# Side-chain replacements in a minibinder against a bacterial mobilisation domain-containing protein

Target sequence: MRSEVVRVRLQPEERQALAALCGESRTASDVIRLLFREQAGLPLPVGPAEADALRGTNEELRRIGINLNQAVRAMNEGRVGYEPHLDAALRKLANGVFRLRADVDLMLRISRKERKGSGHGA

Starting binder sequence: DIDISELIGSPFAYLGAKLAKTKKGKKKIEELEKQVKKLEKKYGDLEGFKEAKKRLEILAELVKLNS

Predicted complex (target, then binder):
């Protein structure tokens, strides 16, 4: 649901660049919203094929998280010398991977919501 | 070094392309790469770390190729 309208005047070169980004299949509104969401770090809607690709990506990110947790456990079990600063760094890497996976999950949720509520794409 | 065959058909192909389009996305990958390099000298032999490193490097390379 959209509750606000913002109006922007474009210079000729900006209008030409926007038209190129739209190509034959996207509206200016769609392109502008995507660009704003991407730059602002907001979730992006994706199509069904892209959603399938992101689900595969999510599985790989999950495996990375599992592998990093196994590395932490091996260190804590004494298979490699325990160093608190390195333990913290390894957990920080795992958290970075987890946050990236959360971003992908959100893209997938937004995509399902967009398809249900969208009568605009036709 | 990453073999071209590991990039072709990678499940990271789409995500790599999306992350390459913004400074924020590229920065996330650079931060992960830095953490991997920091840890590699000490934990490079742990099997779980080796598997994680391999996959993260594929993602990072895909981001670079699409930049």
């Amino acid at each position: 649901m959209r509750s606000e309208v913002v109006r922007v005047r474009l210079q000729p070169e900006e209008r030409q660049a926007l038209a190129a980004l739209c190509g034959e299949s996207r509206t200016a509104s769609d392109v502008i919203r995507l660009l704003f969401r991407e730059q602002a770090g907001l979730p992006l809607p994706v199509g069904p094929a892209e959603a399938d690709a992101l689900r595969g990506t999510n599985e790989e990110l999950r495996r990375i998280g599992i592998n990093l947790n196994q590395a932490v456990r091996a260190m804590n079990e004494g298979r490699v010398g325990y160093e608190p600063h390195l333990d913290a760094a390894l957990r920080k890497l795992a958290n970075g991977v987890f946050r990236l996976r959360a971003d992908v999950d959100l893209m997938l949720r937004i995509s399902r919501k967009e398809r249900k509520g969208s009568g605009h794409g036709a | 070094d990453i073999d071209i065959s590991e990039l072709i058909g990678s499940p990271f192909a789409y995500l790599g392309a999306k992350l390459a389009k913004t400074k924020k996305g590229k920065k996330k990958i650079e931060e992960l790469e830095k953490q991997v390099k920091k840890l590699e000298k000490k934990y490079g032999d742990l099997e779980g770390f080796k598997e994680a490193k391999k996959r993260l490097e594929i993602l990072a390379e895909l981001v670079k190729l699409n930049s």

The target is a bacterial mobilisation domain-containing protein from Hyphomicrobiales, possibly represented by a single domain. The site is largely helical, with a nonpolar surface that includes target L54, I64, L68, L90, L93 and L100, and charged groups at target E60, R63, E83 and D103. The 67-residue binder initially meets it with three helices and adjoining loops.

All structures and binding outcomes here come from computation, and none from measurement. Each design is made from, and compared with, the best so far, called the incumbent. Replacements are always in the binder, and residues belong to the binder unless marked as the target's.

## 1. K28Y/V36F/G48S

Should the binder carry K28Y/V36F/G48S, its affinity for the target is predicted to fall. In the starting design, K28 of helix 2 forms a salt bridge with target D103, V36 rests against target L93, and G48 of helix 3 grazes target N67, L68 and Q70. The variant cannot be placed reliably, so its contacts are unknown and no single replacement can be blamed. The starting design remains the incumbent.

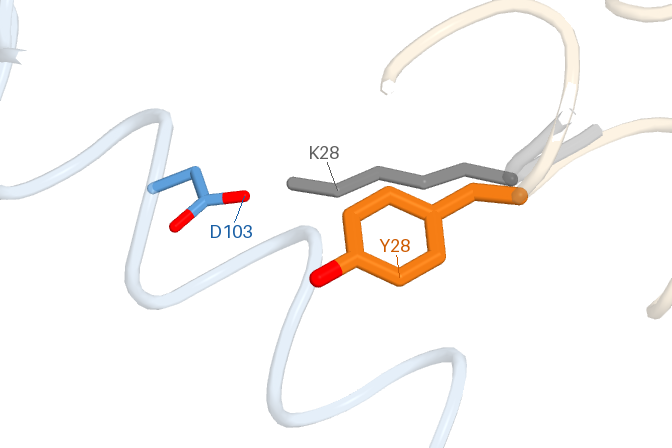
K28Y laid onto the earlier pose near target D103, with the old side chain gray, the new one orange and target residues blue. Dashes in these pictures mark polar contacts in a single prediction; the description keeps to bonds found in a majority of the models.

## 2. K18I/K28Y/G48S

Relative to the incumbent, K18I/K28Y/G48S makes a far better predicted binder. In helix 1, K18 only brushes target L44, whereas I18 lies against target L54. Y28 gives up the salt bridge to cover target G96 and L100 and hydrogen-bond to their backbone. S48 meets target N67 and Q70 and hydrogen-bonds to the backbone of target A71.

Added nonpolar contact and new hydrogen bonds plausibly explain the gain, although the three contributions cannot be separated. All three replacements are carried forward.

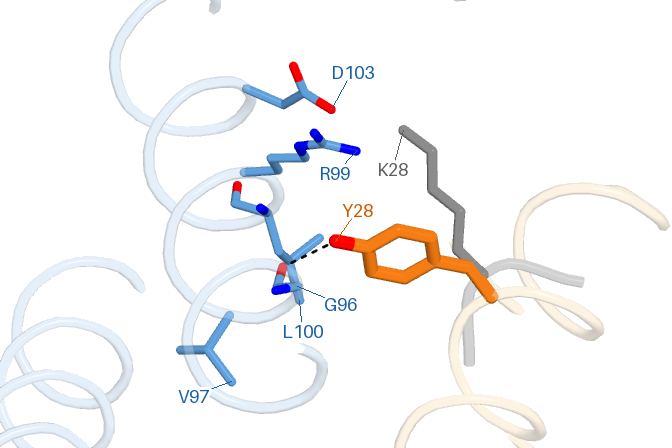
K28Y beside target G96, V97, R99, L100 and D103.

## 3. V36F

The predicted effect of V36F on target engagement is a large reduction. The incumbent's V36 touches target L93 from helix 2, and the phenylalanine variant has no dependable binding mode. Both residues are hydrophobic, so the likely difficulty is fitting a ring where a compact side chain sits. This may also have contributed to the loss in design 1. V36 is retained.

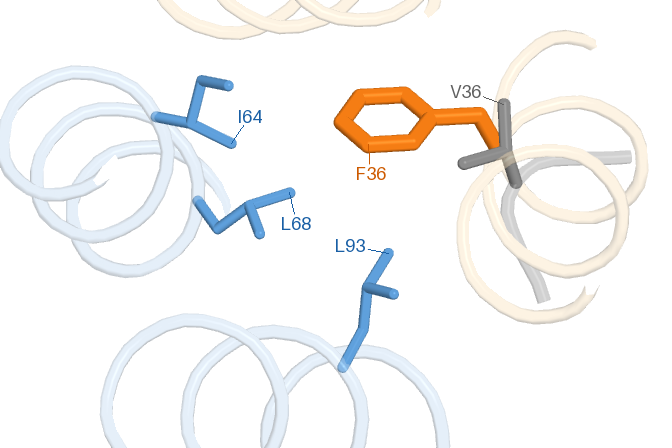
V36F with target I64, L68 and L93.

## 4. P11L/V36M/L39W

The P11L/V36M/L39W variant is likely to bind much less avidly than the incumbent. P11, in the loop before helix 1, makes a backbone hydrogen bond to target T57 and touches target E60. V36 contacts target L93, and L39 lies on target L86, A89 and L90. No trustworthy complex emerges. Crowding along helix 2 and loss of proline's backbone constraint are both possible causes, and none of the replacements is kept.

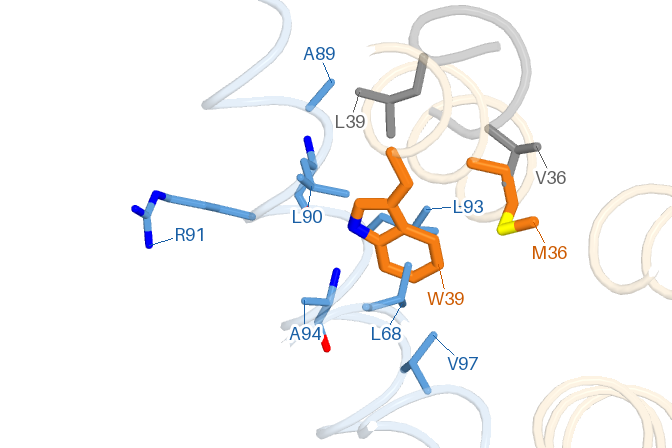
L39W and V36M laid onto the earlier pose, near target L68, A89, L90, L93 and V97.

## 5. Y14V

For the Y14V variant, predicted affinity rises relative to the incumbent. Valine in helix 1 touches the same target residues as tyrosine, E50, A53 and L54, so this patch appears not to need a large ring. Elsewhere, F12 loses target I64, while S48 loses target Q70 and its hydrogen bond to target A71. These contact changes do not explain the gain. Y14V joins the incumbent.

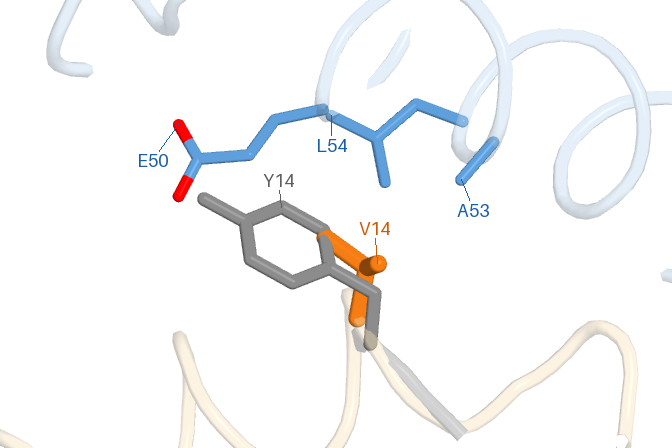
Y14V against target E50, A53 and L54.

## 6. P11L/E31D/K38H

Here P11L/E31D/K38H sharply lowers predicted binding. In the incumbent, P11 engages target T57 and E60, E31 has no persistent partner, and K38 touches target A89. The variant's position on the target is unresolved. Sharing P11L with design 4 casts suspicion on the loss of proline, but aspartate, which favors helices less than glutamate, could also unsettle helix 2. The incumbent stands.

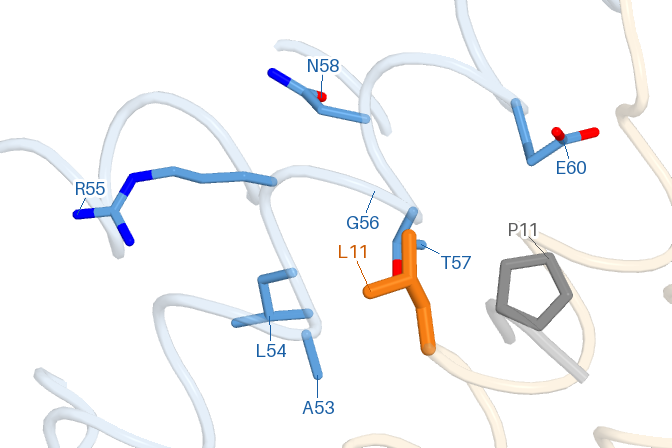
P11L laid onto the earlier pose, near target A53, G56, T57 and E60.

## 7. L19Y/Y28L/L46W

Should the binder carry L19Y/Y28L/L46W, its affinity is expected to hold about steady. Y19 in helix 1 preserves leucine's contact with target L100 and adds a hydrogen bond to target D103. L28 still touches target L100, but lacks the tyrosine's hydrogen bonds and its contact with target G96. In the loop after helix 2, W46 meets target A71 and A74 as leucine does.

Elsewhere, L32 gains target L100, L15 loses it, and I18 loses target L54. Gains and losses may offset one another, and the set is not adopted.

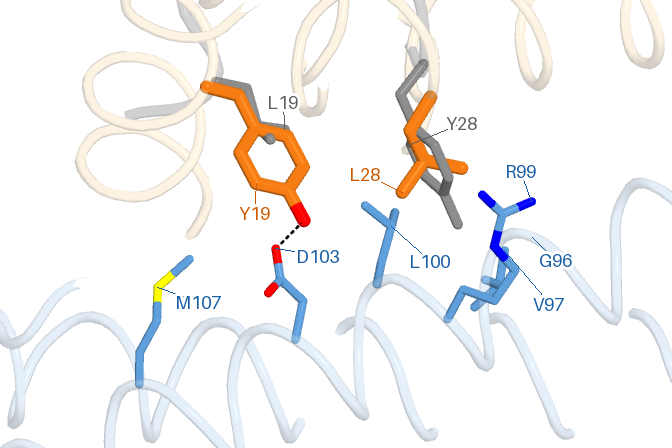
Y28L and L19Y near target G96, R99, L100, D103 and M107.

## 8. Y43V

Relative to the incumbent, Y43V makes a better predicted binder. Y43, at the end of helix 2, contacts target V80 and L86 and hydrogen-bonds to the backbone of target G81. Valine trades these for contact with target L90. L39 loses target L86, but L46 gains target V80, and S48 forms hydrogen bonds to the backbone of target N67 and A71. The smaller side chain may let the neighboring loop and helix 3 settle closer. Y43V is carried forward.

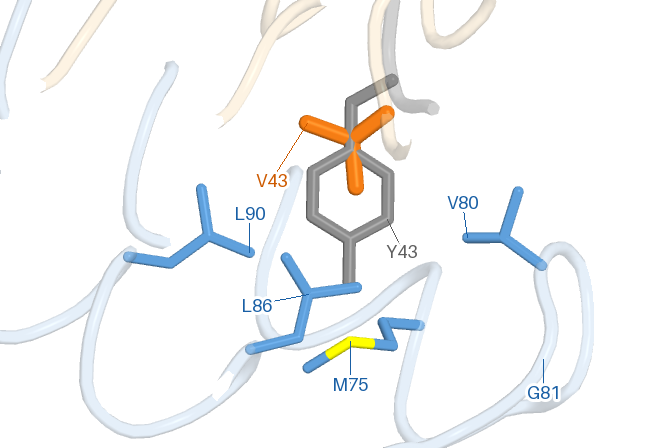
Y43V among target M75, V80, G81, L86 and L90.

## 9. S5E/V14Y/L15Y

The modelled effect of S5E/V14Y/L15Y on target engagement is a steep decline. S5, in the N-terminal loop, makes no lasting contact. V14 faces target E50, A53 and L54, and L15 sits against target T57, L100 and V104. The variant finds no convincing placement. It reverses the gain of design 5 and sets a second ring beside the first, which may overfill this face of helix 1. The incumbent is unchanged.

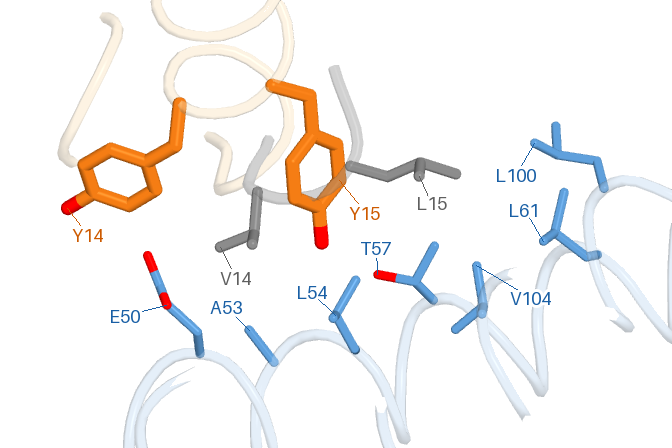
L15Y and V14Y laid onto the earlier pose, near target E50, A53, L54, T57, L100 and V104.

## 10. L15Y

The L15Y variant is likely to bind far less avidly than the incumbent. Tyrosine keeps target T57 and V104 but exchanges target L100 for target L54, and the binder shifts. P11 loses target E60, and Y28 loses both its contact and its hydrogen bond with target G96. The longer, rigid side chain apparently cannot occupy leucine's place without disturbing other parts of the interface. This replacement could by itself account for design 9. L15 stays.

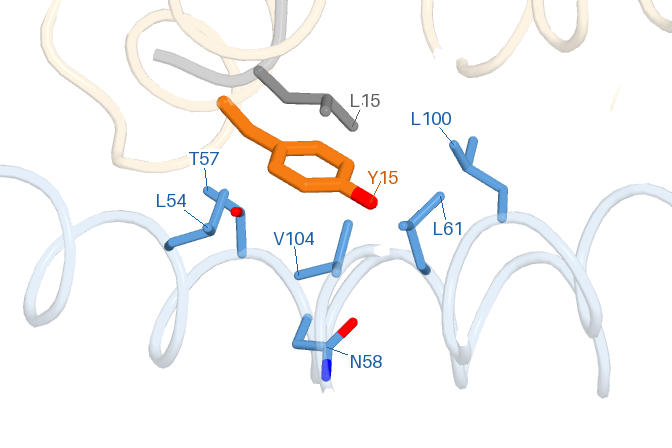
L15Y with target L54, T57, N58, L61, L100 and V104.

## 11. L19N

For the L19N variant, computed affinity falls markedly. L19 covers target L100, and with asparagine in its place no reliable complex forms in the model. A short polar amide is a poor partner for a leucine and is also less favorable in a helix. Since tyrosine is accommodated here in design 7, the position probably needs nonpolar surface more than leucine specifically. L19 is kept.

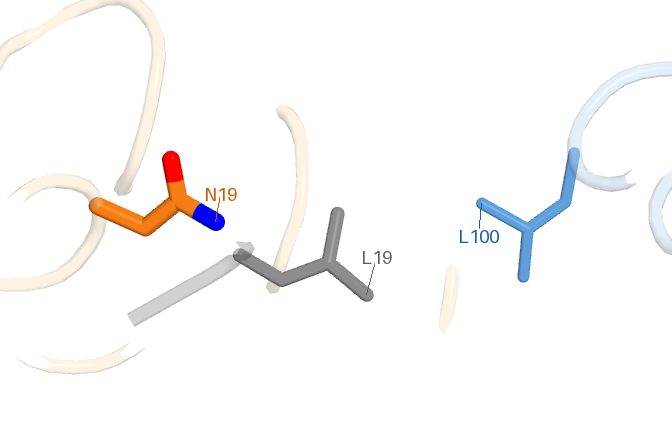
L19N laid onto the earlier pose, beside target L100.

## 12. V36F

Here V36F, now in an incumbent carrying V14 and V43, lowers predicted binding. Phenylalanine keeps valine's contact with target L93 and reaches target L68, while L39 gains target L86 and R55 touches target R63. However, L56 in helix 3 loses target I64, L93 and V97. The ring seems to win its contact by displacing a well-seated leucine, consistent with the crowding inferred in design 3. V36 again remains.

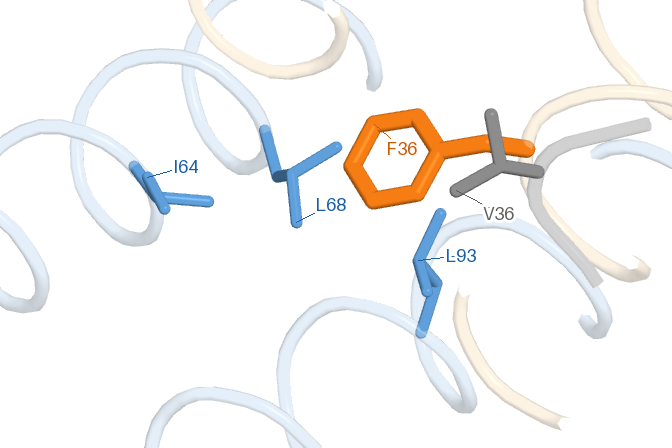
V36F near target I64, L68 and L93.

## 13. K54R

Should the binder carry K54R, its predicted affinity stays about the same. Neither lysine nor arginine at this helix 3 position makes sustained contact with the target. The exchange preserves a long, positively charged side chain away from the interface, so little effect is expected. The incumbent keeps K54.

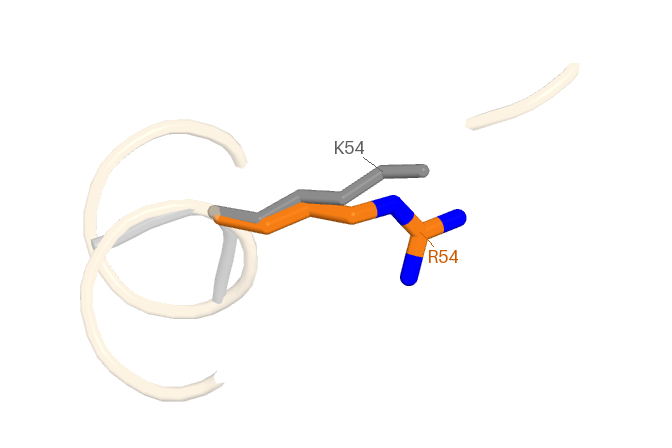
K54R, with no target residue close enough to be drawn.

## 14. V14Y/L15Y/E30K

Relative to the incumbent, V14Y/L15Y/E30K makes a far poorer predicted binder. E30 in helix 2 has no regular target partner, whereas V14 and L15 cover the target surface around L54, T57 and V104. The variant cannot be positioned with confidence. L15Y is unfavorable alone, so the loss can be explained without invoking the charge reversal. Nothing is carried forward.

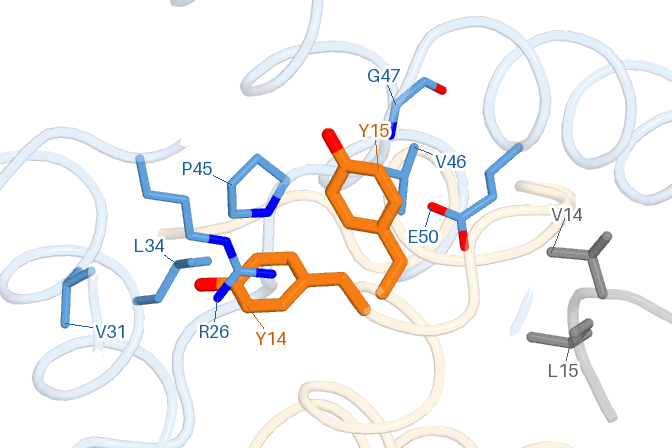
L15Y and V14Y laid onto the earlier pose, with target R26, V31, L34, P45, V46, G47 and E50.

## 15. K42E

The computed effect of K42E on target engagement is negligible. Both side chains contact target L86 from helix 2, but glutamate brings a like charge close to target E83. The salt bridge between K42 and target E83 in the starting design is already absent from the incumbent. Charge therefore seems to matter little here, perhaps because the charged tip can remain solvated. K42 is retained.

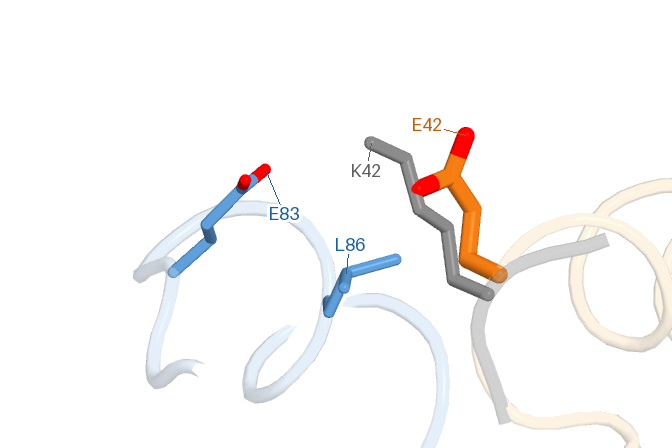
K42E beside target E83 and L86.

## 16. V14Y/L15Y/V36F

The V14Y/L15Y/V36F variant is likely to bind much less avidly than the incumbent. It enlarges the helix 1 residues facing target L54 and T57, together with the helix 2 residue facing target L93, and its binding mode is uncertain. Each replacement installs the less favored residue from an earlier single-position comparison, and combining them brings no sign of compensation. The incumbent stands.

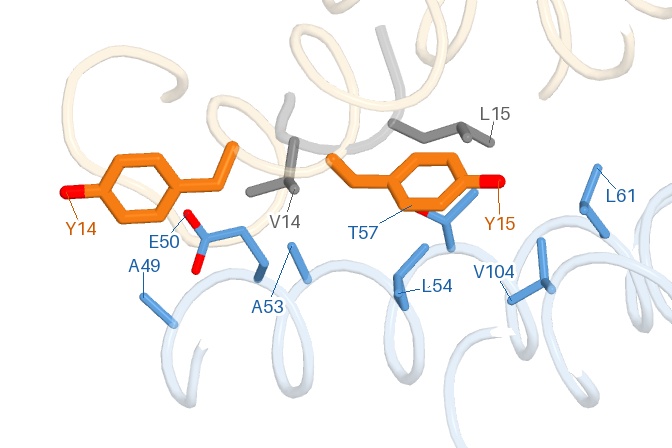
L15Y and V14Y near target A49, E50, A53, L54, T57, L61 and V104.

## 17. R55I

For the R55I variant, predicted affinity drops steeply. R55 in helix 3 forms a salt bridge with target E60 and lies along target I64, despite the nearby positive charge of target R63. The isoleucine variant yields no credible complex. Isoleucine offers nonpolar surface but lacks arginine's reach and charge, suggesting that the salt bridge outweighs any local repulsion. R55 stays.

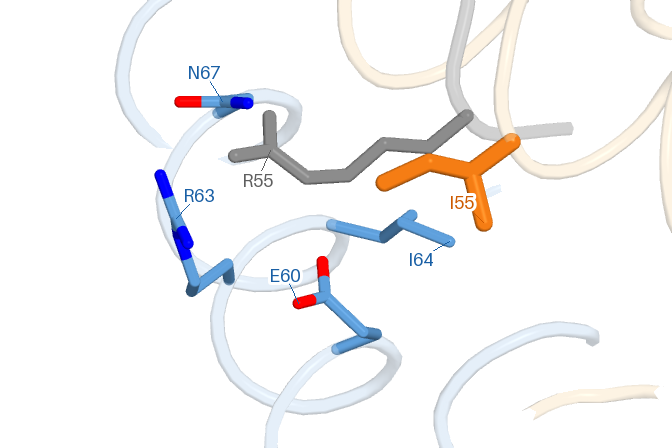
R55I with target E60, R63, I64 and N67.

## 18. I18N

Here I18N greatly lowers predicted binding. In the incumbent, I18 lies against target L54 and M107, while the asparagine variant has no well-defined placement. As at position 19, a polar amide probably cannot substitute for hydrophobic contact. The result supports a role for I18 in the gain of design 2, without showing its share. I18 is retained.

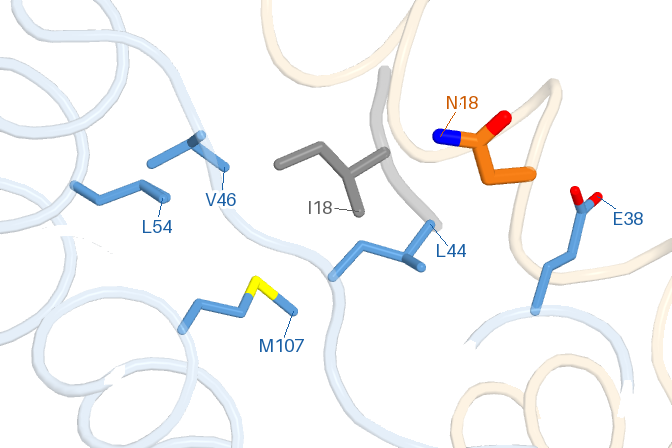
I18N laid onto the earlier pose, near target E38, L44, V46, L54 and M107.

## Overall best design and target preferences

The best design is design 8, which carries Y14V/K18I/K28Y/Y43V/G48S. It is predicted to bind far better than the starting design, with a confidently modelled interface.

Final binder sequence: DIDISELIGSPFAVLGAILAKTKKGKKYIEELEKQVKKLEKKVGDLESFKEAKKRLEILAELVKLNS

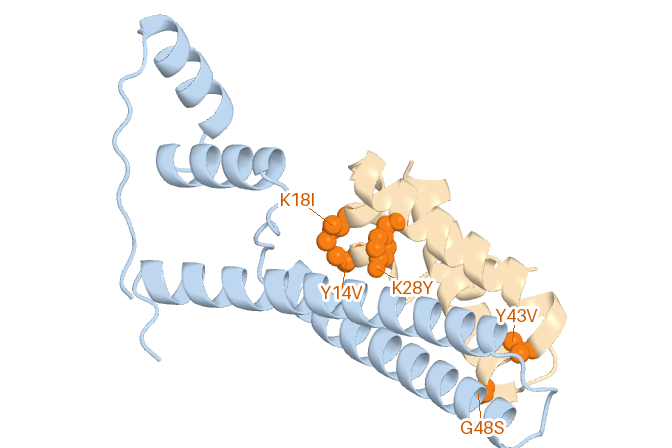
The whole final complex, with the target pale blue, the binder pale orange and side chains that differ from the start as orange spheres.

The predictions favor closely fitting hydrophobic side chains across the three helices. In helix 1, V14, L15, I18 and L19 cover the target surface spanning L54, L100, V104 and M107. Valine is preferred to tyrosine at 14, as is leucine at 15, and positions 18 and 19 appear to need nonpolar surface. In helix 2, L32, V36 and L39 converge on target L93, which L56 also reaches from helix 3, and V43 meets target L90. Compact valines are favored at 36 and 43.

Among polar contacts, the predictions favor keeping R55 opposite target E60. The best design also has hydrogen bonds from P11 to target T57 and from Y28 and S48 to the target backbone, although replacements at these three positions are never tested alone. The exchanges tried at 42 and 54 make little predicted difference. The changes to avoid are aromatic rings at 14, 15, 36 and 43, asparagine at 18 or 19, and isoleucine in place of R55.